# Side-chain changes in a nanobody directed at a haloacid dehalogenase-like hydrolase

The surface covered by the nanobody, on a haloacid dehalogenase-like hydrolase from Actinomycetospora, combined short helices, a strand and loops near the ends of the chain. All structures and changes in binding were predicted computationally, and none was confirmed by measurement.

Target sequence: MTTPPFPAVVFDLDGTLTVSGTTRPAPGVVALVEALHARGVDLAVATSASTAVARRVLDDLGVRGCFASVAGRGIDGRYDGKDAVVGEALLGLGVTEAAPGTPMLGDGPGDMAAAVARGLVPVGVGWGGASEEALRAAGAVVVLRRPDELWSLGAS

Starting nanobody: QVQLVESGGGSVQAGGSLRLSCAASGNISDLSQIGWFRQGPGKEREGVASITISDDIKYYTDSVKGRFTISQDNAKNTIYLQMNSLKPEDTAMYFCAGRTWERLKNGLLLAEFYWGRGTQVTVSS

In silico complex, binder last:
Amino acid sequence: MTTPPFPAVVFDLDGTLTVSGTTRPAPGVVALVEALHARGVDLAVATSASTAVARRVLDDLGVRGCFASVAGRGIDGRYDGKDAVVGEALLGLGVTEAAPGTPMLGDGPGDMAAAVARGLVPVGVGWGGASEEALRAAGAVVVLRRPDELWSLGAS
Amino acid sequence: QVQLVESGGGSVQAGGSLRLSCAASGNISDLSQIGWFRQGPGKEREGVASITISDDIKYYTDSVKGRFTISQDNAKNTIYLQMNSLKPEDTAMYFCAGRTWERLKNGLLLAEFYWGRGTQVTVSS
């Protein structure tokens, strides 16, 4: 892979990588994550769950090794909001600012707002809980119906 | 660069109305979408409403649908947020945000965001 289709991708966990409230993979997300990783894309999780829980969930999905950064609530329960956790995720990728064209995928309006605040491309996922209208009001540029639709936003 | 300046904030009693304005200046020909975000006390910043400049398509978060109306006046390069039936939970700093995006020849979607400084809205019970 000499030119990855995205500089990086940041994912929310619950309702995005997983079926909301479970550790089961959302349909198609494991294949997407594996394909992105195989193409040299740096991957991160930004979640309101604890970092330990997030790592275990990624292990259960079989994709922990695809992620260079996993950011969640601290051991002491500290959570300064999605914006802060996205910043931590980016630091885990070795950057203070997202490279242009880096999407953040999330199922909630909070994910879209955090992406906007941090200069990521806000990409809503329609298989989660929030309505498309709410996601777009929060800044989504597109709302995906299936994970594989992400490829339409990337470099070819 | 794009500059965004909000106005129209203030204090009002529950059930009242306010109209926010966001005036855009600078390299505004590249704006594709503009909207409102808000941040209440102790809360995360959230999207409220947005409008596509060329198509006039409007989006609202669920908590404001039916009460708030976003609109644009292209002659003045200004967007408005008409806020009716205000509730104490609408109390927040309201920010105007403008968005540009373009698709590069290689297919990659780029996005850039510009923010105003905010205008305070306070709704008393």

Numbering is sequential along each chain and follows no antibody scheme. Below, mutated residues always belong to the binder, and the partners they touch belong to the target.

## 1. Lys58 to Thr, Leu108 to Tyr, Leu109 to Phe, Leu110 to Ile

In CDR2, Lys58 grazed Glu133. In CDR3, Leu108 lay against Phe6, Gly101, Gly154 and Ala155, Leu109 shared a backbone hydrogen bond with Leu153, and Leu110 touched Pro100. This variant's predicted affinity rose far above that of the starting design, and it became the running best.

Tyr108 spread along the target's N-terminal loop and hydrogen-bonded to the Pro4 backbone, while Phe109 packed against Val121 and Leu153. Thr58 and Ile110 kept the old contacts, and the binder's Arg99 gained Ala140 and Val141. The rings plausibly covered this nonpolar surface better, though no mutation was isolated.

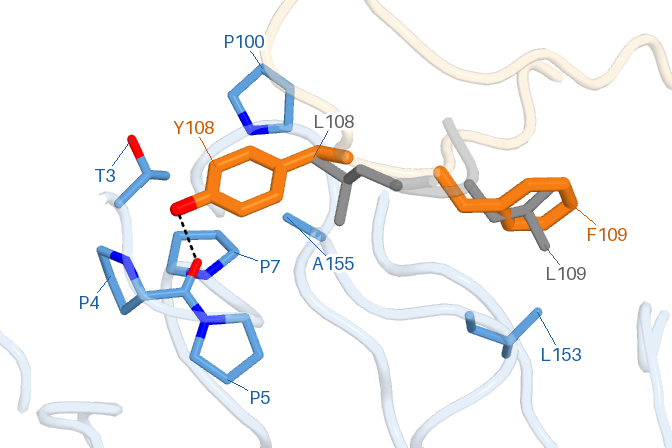
Leu108 to Tyr and Leu109 to Phe near target Pro4, Pro5, Pro7 and Leu153, with old side chains gray, new ones orange and target residues blue. In every panel, a dashed line is a polar contact in that particular model; a bond that most other predictions lack is treated as absent in the text.

## 2. Tyr59 to Arg, Arg103 to Met

Tyr59 rested on Glu133, Arg136 and Ala137, and Arg103 hydrogen-bonded to the backbone of Ser152 and Gly154. Predicted binding worsened greatly. No reliable docking emerged, possibly because methionine cannot donate arginine's side-chain hydrogen bonds.

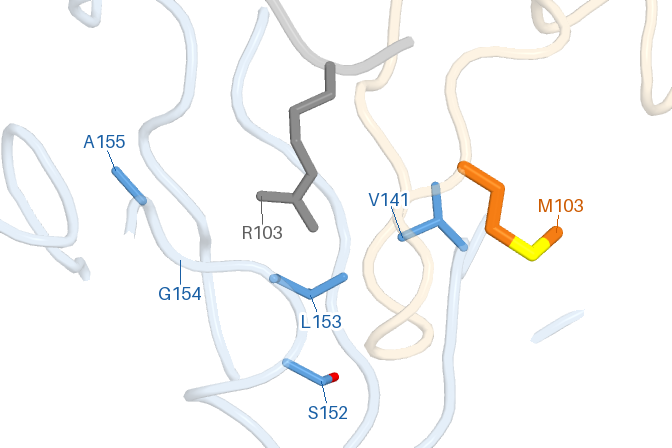
Arg103 to Met, overlaid on the earlier pose, near target Ser152, Leu153 and Gly154.

## 3. Trp101 to Ile

Trp101, in CDR3, packed against Val141. With isoleucine there, the modelled hold on the target tightened greatly, and the mutation was carried forward. Ile101 only brushed Val141, so the contacts did not explain the gain. A smaller side chain may have let the loop settle more easily.

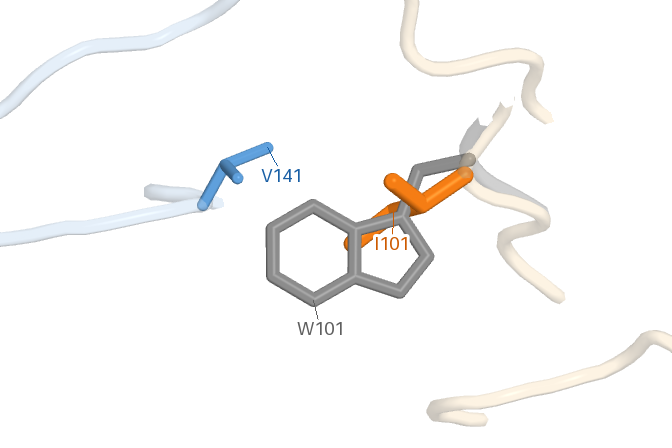
Trp101 to Ile beside target Val141.

## 4. Gln33 to Ala, Glu102 to Tyr

Gln33, in CDR1, skimmed Arg136, while Glu102 had no lasting partner. The pair was predicted to enhance affinity and joined the running best. Neither new residue steadily touched the target, but the binder's Arg103 added a hydrogen bond to the Leu153 backbone, suggesting an indirect effect.

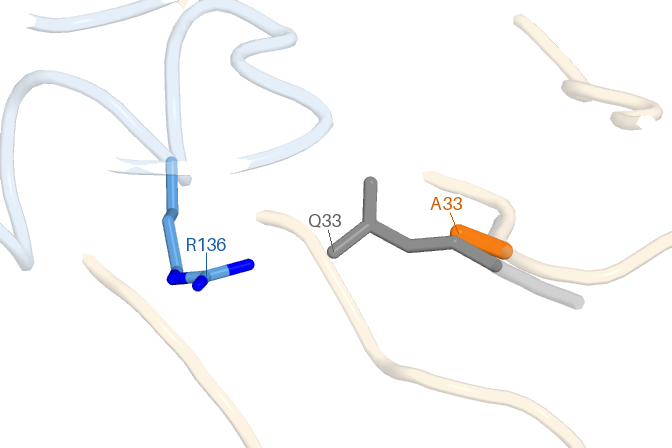
Gln33 to Ala near target Arg136.

## 5. Ser50 to Gln, Asn106 to Arg, Gly107 to Asn, Phe113 to Ile

Ser50 hydrogen-bonded to the Arg136 backbone, Asn106 and Gly107 grazed the target's C-terminal loop, and Phe113 covered Val116 and Pro122. The variant's computed affinity sank far below the running best.

The pose shifted, Gln50 bonded to Ala137 instead, and Ile113 kept only Val116, while Arg106 and Asn107 made just glancing contacts. The binder's Tyr59 and Lys65 also stopped packing on Glu133, so the cost was probably spread across the interface.

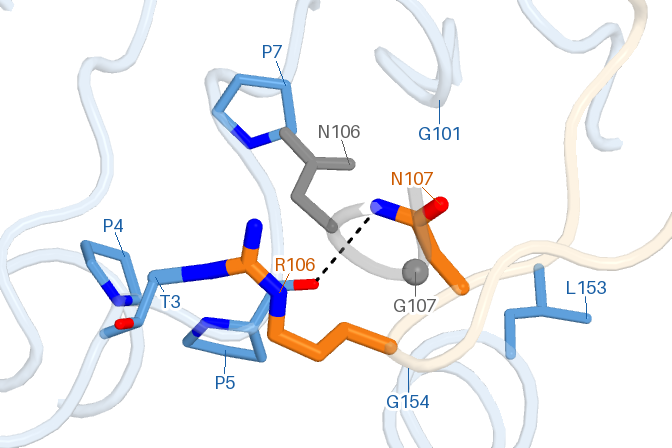
Gly107 to Asn and Asn106 to Arg near target Pro5, Leu153 and Gly154, with the old binder overlaid on the new pose.

## 6. Arg103 to Tyr, Glu112 to Lys

Arg103 bonded to the backbone of Ser152, Leu153 and Gly154, whereas Glu112 had no steady contact. Binding worsened in the prediction. Tyr103 merely leaned on Gly154, and Lys112 found no partner. The lost hydrogen bonds were the likelier cause, since arginine's guanidinium group can serve several backbone carbonyls at once.

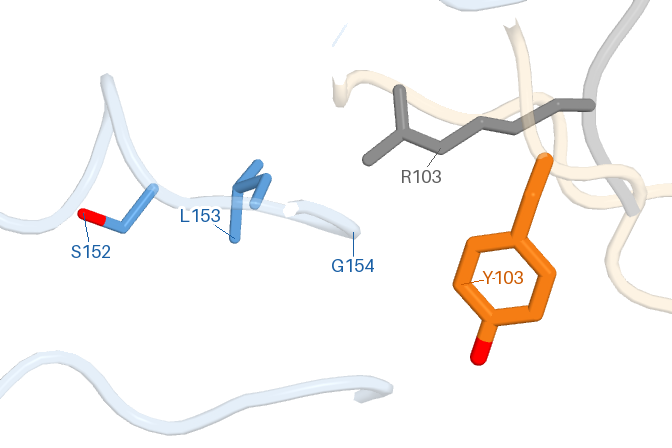
Arg103 to Tyr beside target Ser152, Leu153 and Gly154.

## 7. Tyr59 to Phe, Arg99 to Phe, Gly107 to Lys, Phe113 to Trp

Arg99 bonded to the Ala140 backbone and packed on Val141. Tyr59 lay on the Glu133 helix, Gly107 skimmed the C-terminal loop, and Phe113 covered Val116 and Pro122. With these mutations, the predicted hold loosened sharply.

Phe59 preserved its packing and Lys107 stayed peripheral, but Phe99 lacked the hydrogen bond and Trp113 traded Pro122 for Gly139. The binder's Tyr108 also lost its bond to Pro4. Any of these losses could have contributed.

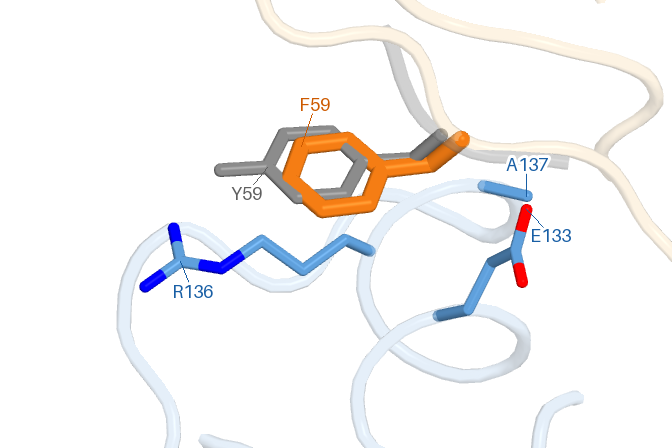
Tyr59 to Phe against target Glu133, Arg136 and Ala137.

## 8. Thr58 to Tyr, Leu104 to Trp, Gly107 to Ile, Phe109 to Tyr

Thr58, Leu104 and Gly107 lightly touched Glu133, Pro100 and the C-terminal loop, respectively, while Phe109 sat on Val121, Val141 and Leu153. The combination was predicted to diminish affinity greatly.

Ile107 gained a backbone hydrogen bond with Ala155, but Tyr58 and Trp104 added nothing, Tyr109 lost Val121, and the binder's Arg103 released Ser152 and Leu153. Added bulk may have distorted CDR3.

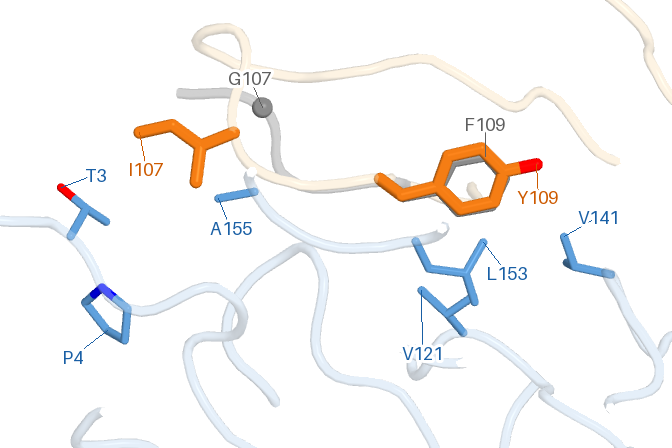
Phe109 to Tyr and Gly107 to Ile near target Val121, Val141, Leu153 and Ala155.

## 9. Asp56 to Gly, Arg103 to Tyr

Asp56, in CDR2, had no stable contact, and Arg103 engaged the backbone from Ser152 to Gly154. The variant's modelled affinity fell below the running best. Neither replacement held onto the target. A similar decline with Tyr103 in variant 6 pointed to the missing arginine.

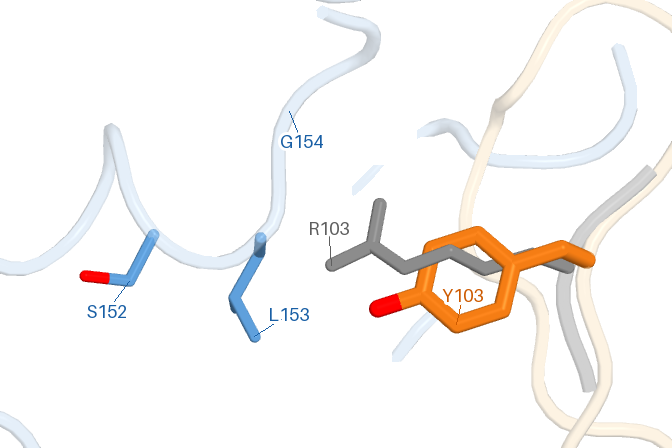
Arg103 to Tyr near target Ser152, Leu153 and Gly154.

## 10. Thr58 to Ser, Tyr59 to Asp

Thr58 brushed Glu133, and Tyr59 packed on Glu133, Arg136 and Ala137. Predicted binding held about level, and the running best was retained. Ser58 and Asp59 kept the same partners, even though Asp59 brought a like charge close to Glu133. The helix apparently did not need an aromatic ring here.

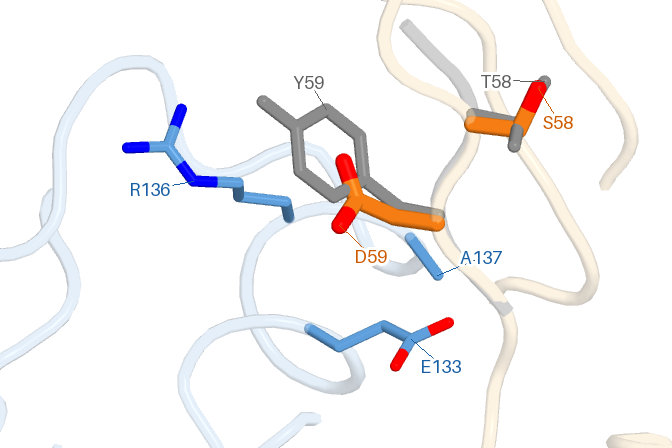
Tyr59 to Asp and Thr58 to Ser beside target Glu133, Arg136 and Ala137.

## 11. Tyr108 to Leu, Ile110 to Asp

Tyr108 bonded to Pro4 and packed on Pro5, Phe6, Pro7 and Ala155, while Ile110 touched Pro100. The computed hold loosened greatly. Leu108 lost Pro4, Pro5 and Ala155, and Asp110 gained a hydrogen bond to the Gly101 backbone. Reduced coverage, or a charge against nonpolar Pro100, probably outweighed that bond.

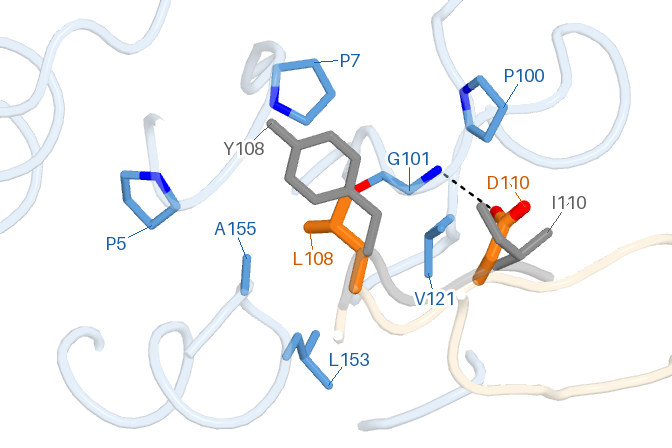
Tyr108 to Leu and Ile110 to Asp near target Pro5, Pro7, Pro100 and Gly101.

## 12. Arg103 to Leu, Ala111 to Arg

Arg103 bonded to the C-terminal loop, and Ala111 grazed Val121, Pro122 and Val141. These mutations were predicted to diminish affinity severely. The binder could not be placed with confidence. Leucine offers no side-chain donors, and Arg111 may have crowded a nonpolar patch.

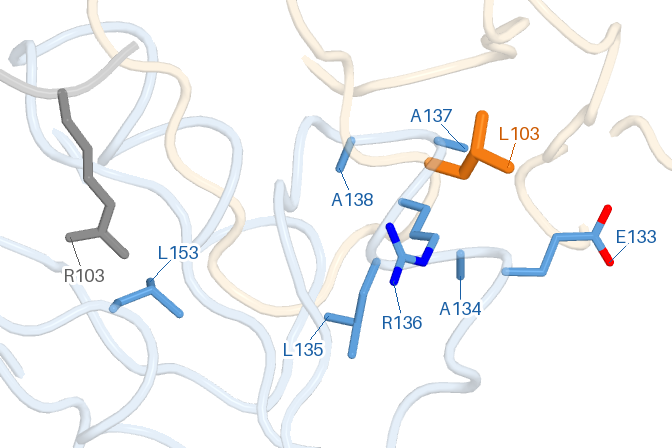
Arg103 to Leu, overlaid on the earlier pose, with target Glu133 to Ala138 and Leu153.

## 13. Tyr59 to Trp, Arg103 to Glu, Phe109 to Ile, Phe113 to Arg

Tyr59 lay on the Glu133 helix, Arg103 bonded to the C-terminal loop, Phe109 covered Val121, Val141 and Leu153, and Phe113 covered Val116 and Pro122. Expected affinity dropped far below the running best. No dependable pose remained, plausibly because glutamate suits backbone carbonyls poorly and both phenyl rings were gone.

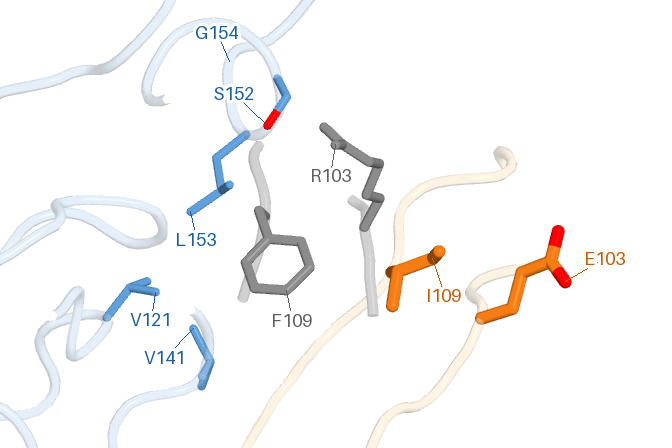
Phe109 to Ile and Arg103 to Glu, overlaid on the earlier pose, near target Val121, Val141 and Ser152 to Gly154.

## 14. Tyr59 to Ala, Phe113 to Gln

Tyr59 contacted Glu133, Arg136 and Ala137, and Phe113 contacted Val116 and Pro122. Modelled binding worsened. Ala59 kept its partners, whereas Gln113 lost Pro122, and the binder's Arg99 moved its bond from Ala140 to Gly139. Given the tolerance of Asp59, the polar residue at 113 was the likelier cause.

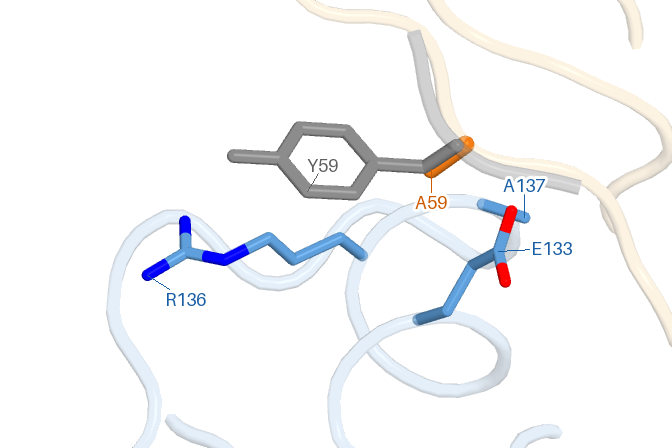
Tyr59 to Ala beside target Glu133, Arg136 and Ala137.

## 15. Arg99 to Trp

Arg99 bonded to the Ala140 backbone and packed on Val141. With tryptophan, the predicted hold loosened greatly. Trp99 lay against Val116 and Gly139, bonding to the latter's backbone, and the pose shifted. The binder's framework Glu44 left Gly81 and Lys82 for Arg118, and its Glu46 approached the like-charged Asp83. The rigid ring apparently could not fit where the flexible arginine had.

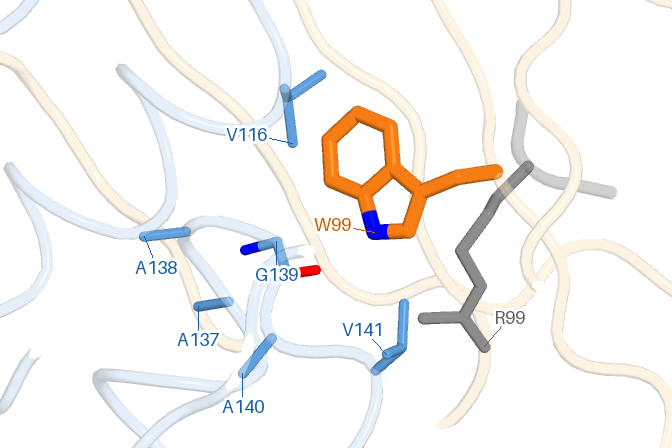
Arg99 to Trp near target Val116, Gly139, Ala140 and Val141.

## 16. Tyr59 to Trp, Arg103 to Lys, Phe109 to Ser, Phe113 to Tyr

Tyr59 met the Glu133 helix, Arg103 bonded to the C-terminal loop, and Phe109 and Phe113 covered the nonpolar patch around Val121 and Pro122. The set was predicted to diminish affinity greatly. No credible pose was found. Serine would leave much of that patch bare, and lysine may not reproduce arginine's bonding, but the effects were inseparable.

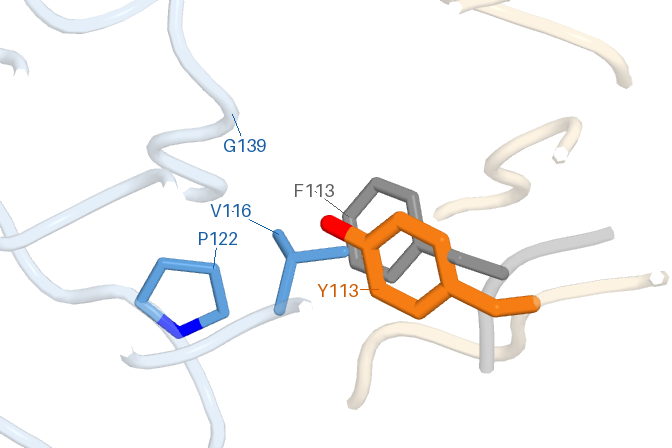
Phe113 to Tyr near target Val116, Pro122 and Gly139.

## 17. Thr58 to Val, Phe113 to Asp

Thr58 skimmed Glu133, and Phe113 packed on Val116 and Pro122. The variant's predicted affinity sank far below the running best. Its placement was unresolved, most likely because a carboxylate is costly to bury against valine and proline.

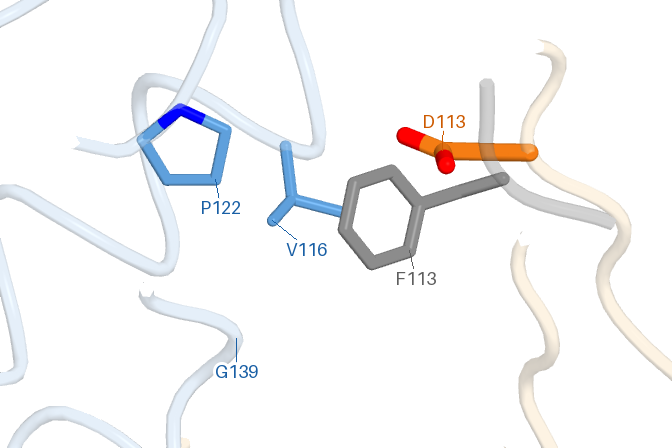
Phe113 to Asp, overlaid on the earlier pose, near target Val116, Pro122 and Gly139.

## What the target asked of a binder

The best design was variant 4, which also carried the mutations of variants 1 and 3. It had a confidently modelled interface and was predicted to bind far better than the start.

Final nanobody: QVQLVESGGGSVQAGGSLRLSCAASGNISDLSAIGWFRQGPGKEREGVASITISDDITYYTDSVKGRFTISQDNAKNTIYLQMNSLKPEDTAMYFCAGRTIYRLKNGYFIAEFYWGRGTQVTVSS

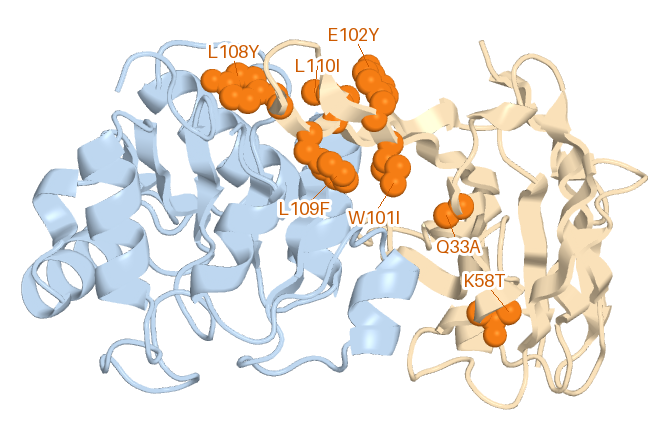
The final complex, with the target pale blue, the binder pale orange and side chains that differ from the start as orange spheres.

The predictions favored a CDR3 that paired nonpolar packing with hydrogen bonds to the target's backbone. They favored binder Tyr108 along the N-terminal prolines, Phe109 on Val121, Val141 and Leu153, Ile110 on Pro100, and Phe113 on Val116 and Pro122. Arginine was preferred at 99, bonding to Ala140, and at 103, bonding to Ser152, Leu153 and Gly154. Isoleucine was preferred to tryptophan at 101. The binder's Phe37, Glu44, Ser50, Tyr60, Lys65 and Trp115 supplied further contacts, while positions 58 and 59 tolerated some change.

The predictions argued against replacing either arginine, placing polar or charged residues at 109, 110 or 113, and enlarging Gly107. Only the preferences at 99 and 101 were tested by single mutations, so the rest remained inferences from combined changes.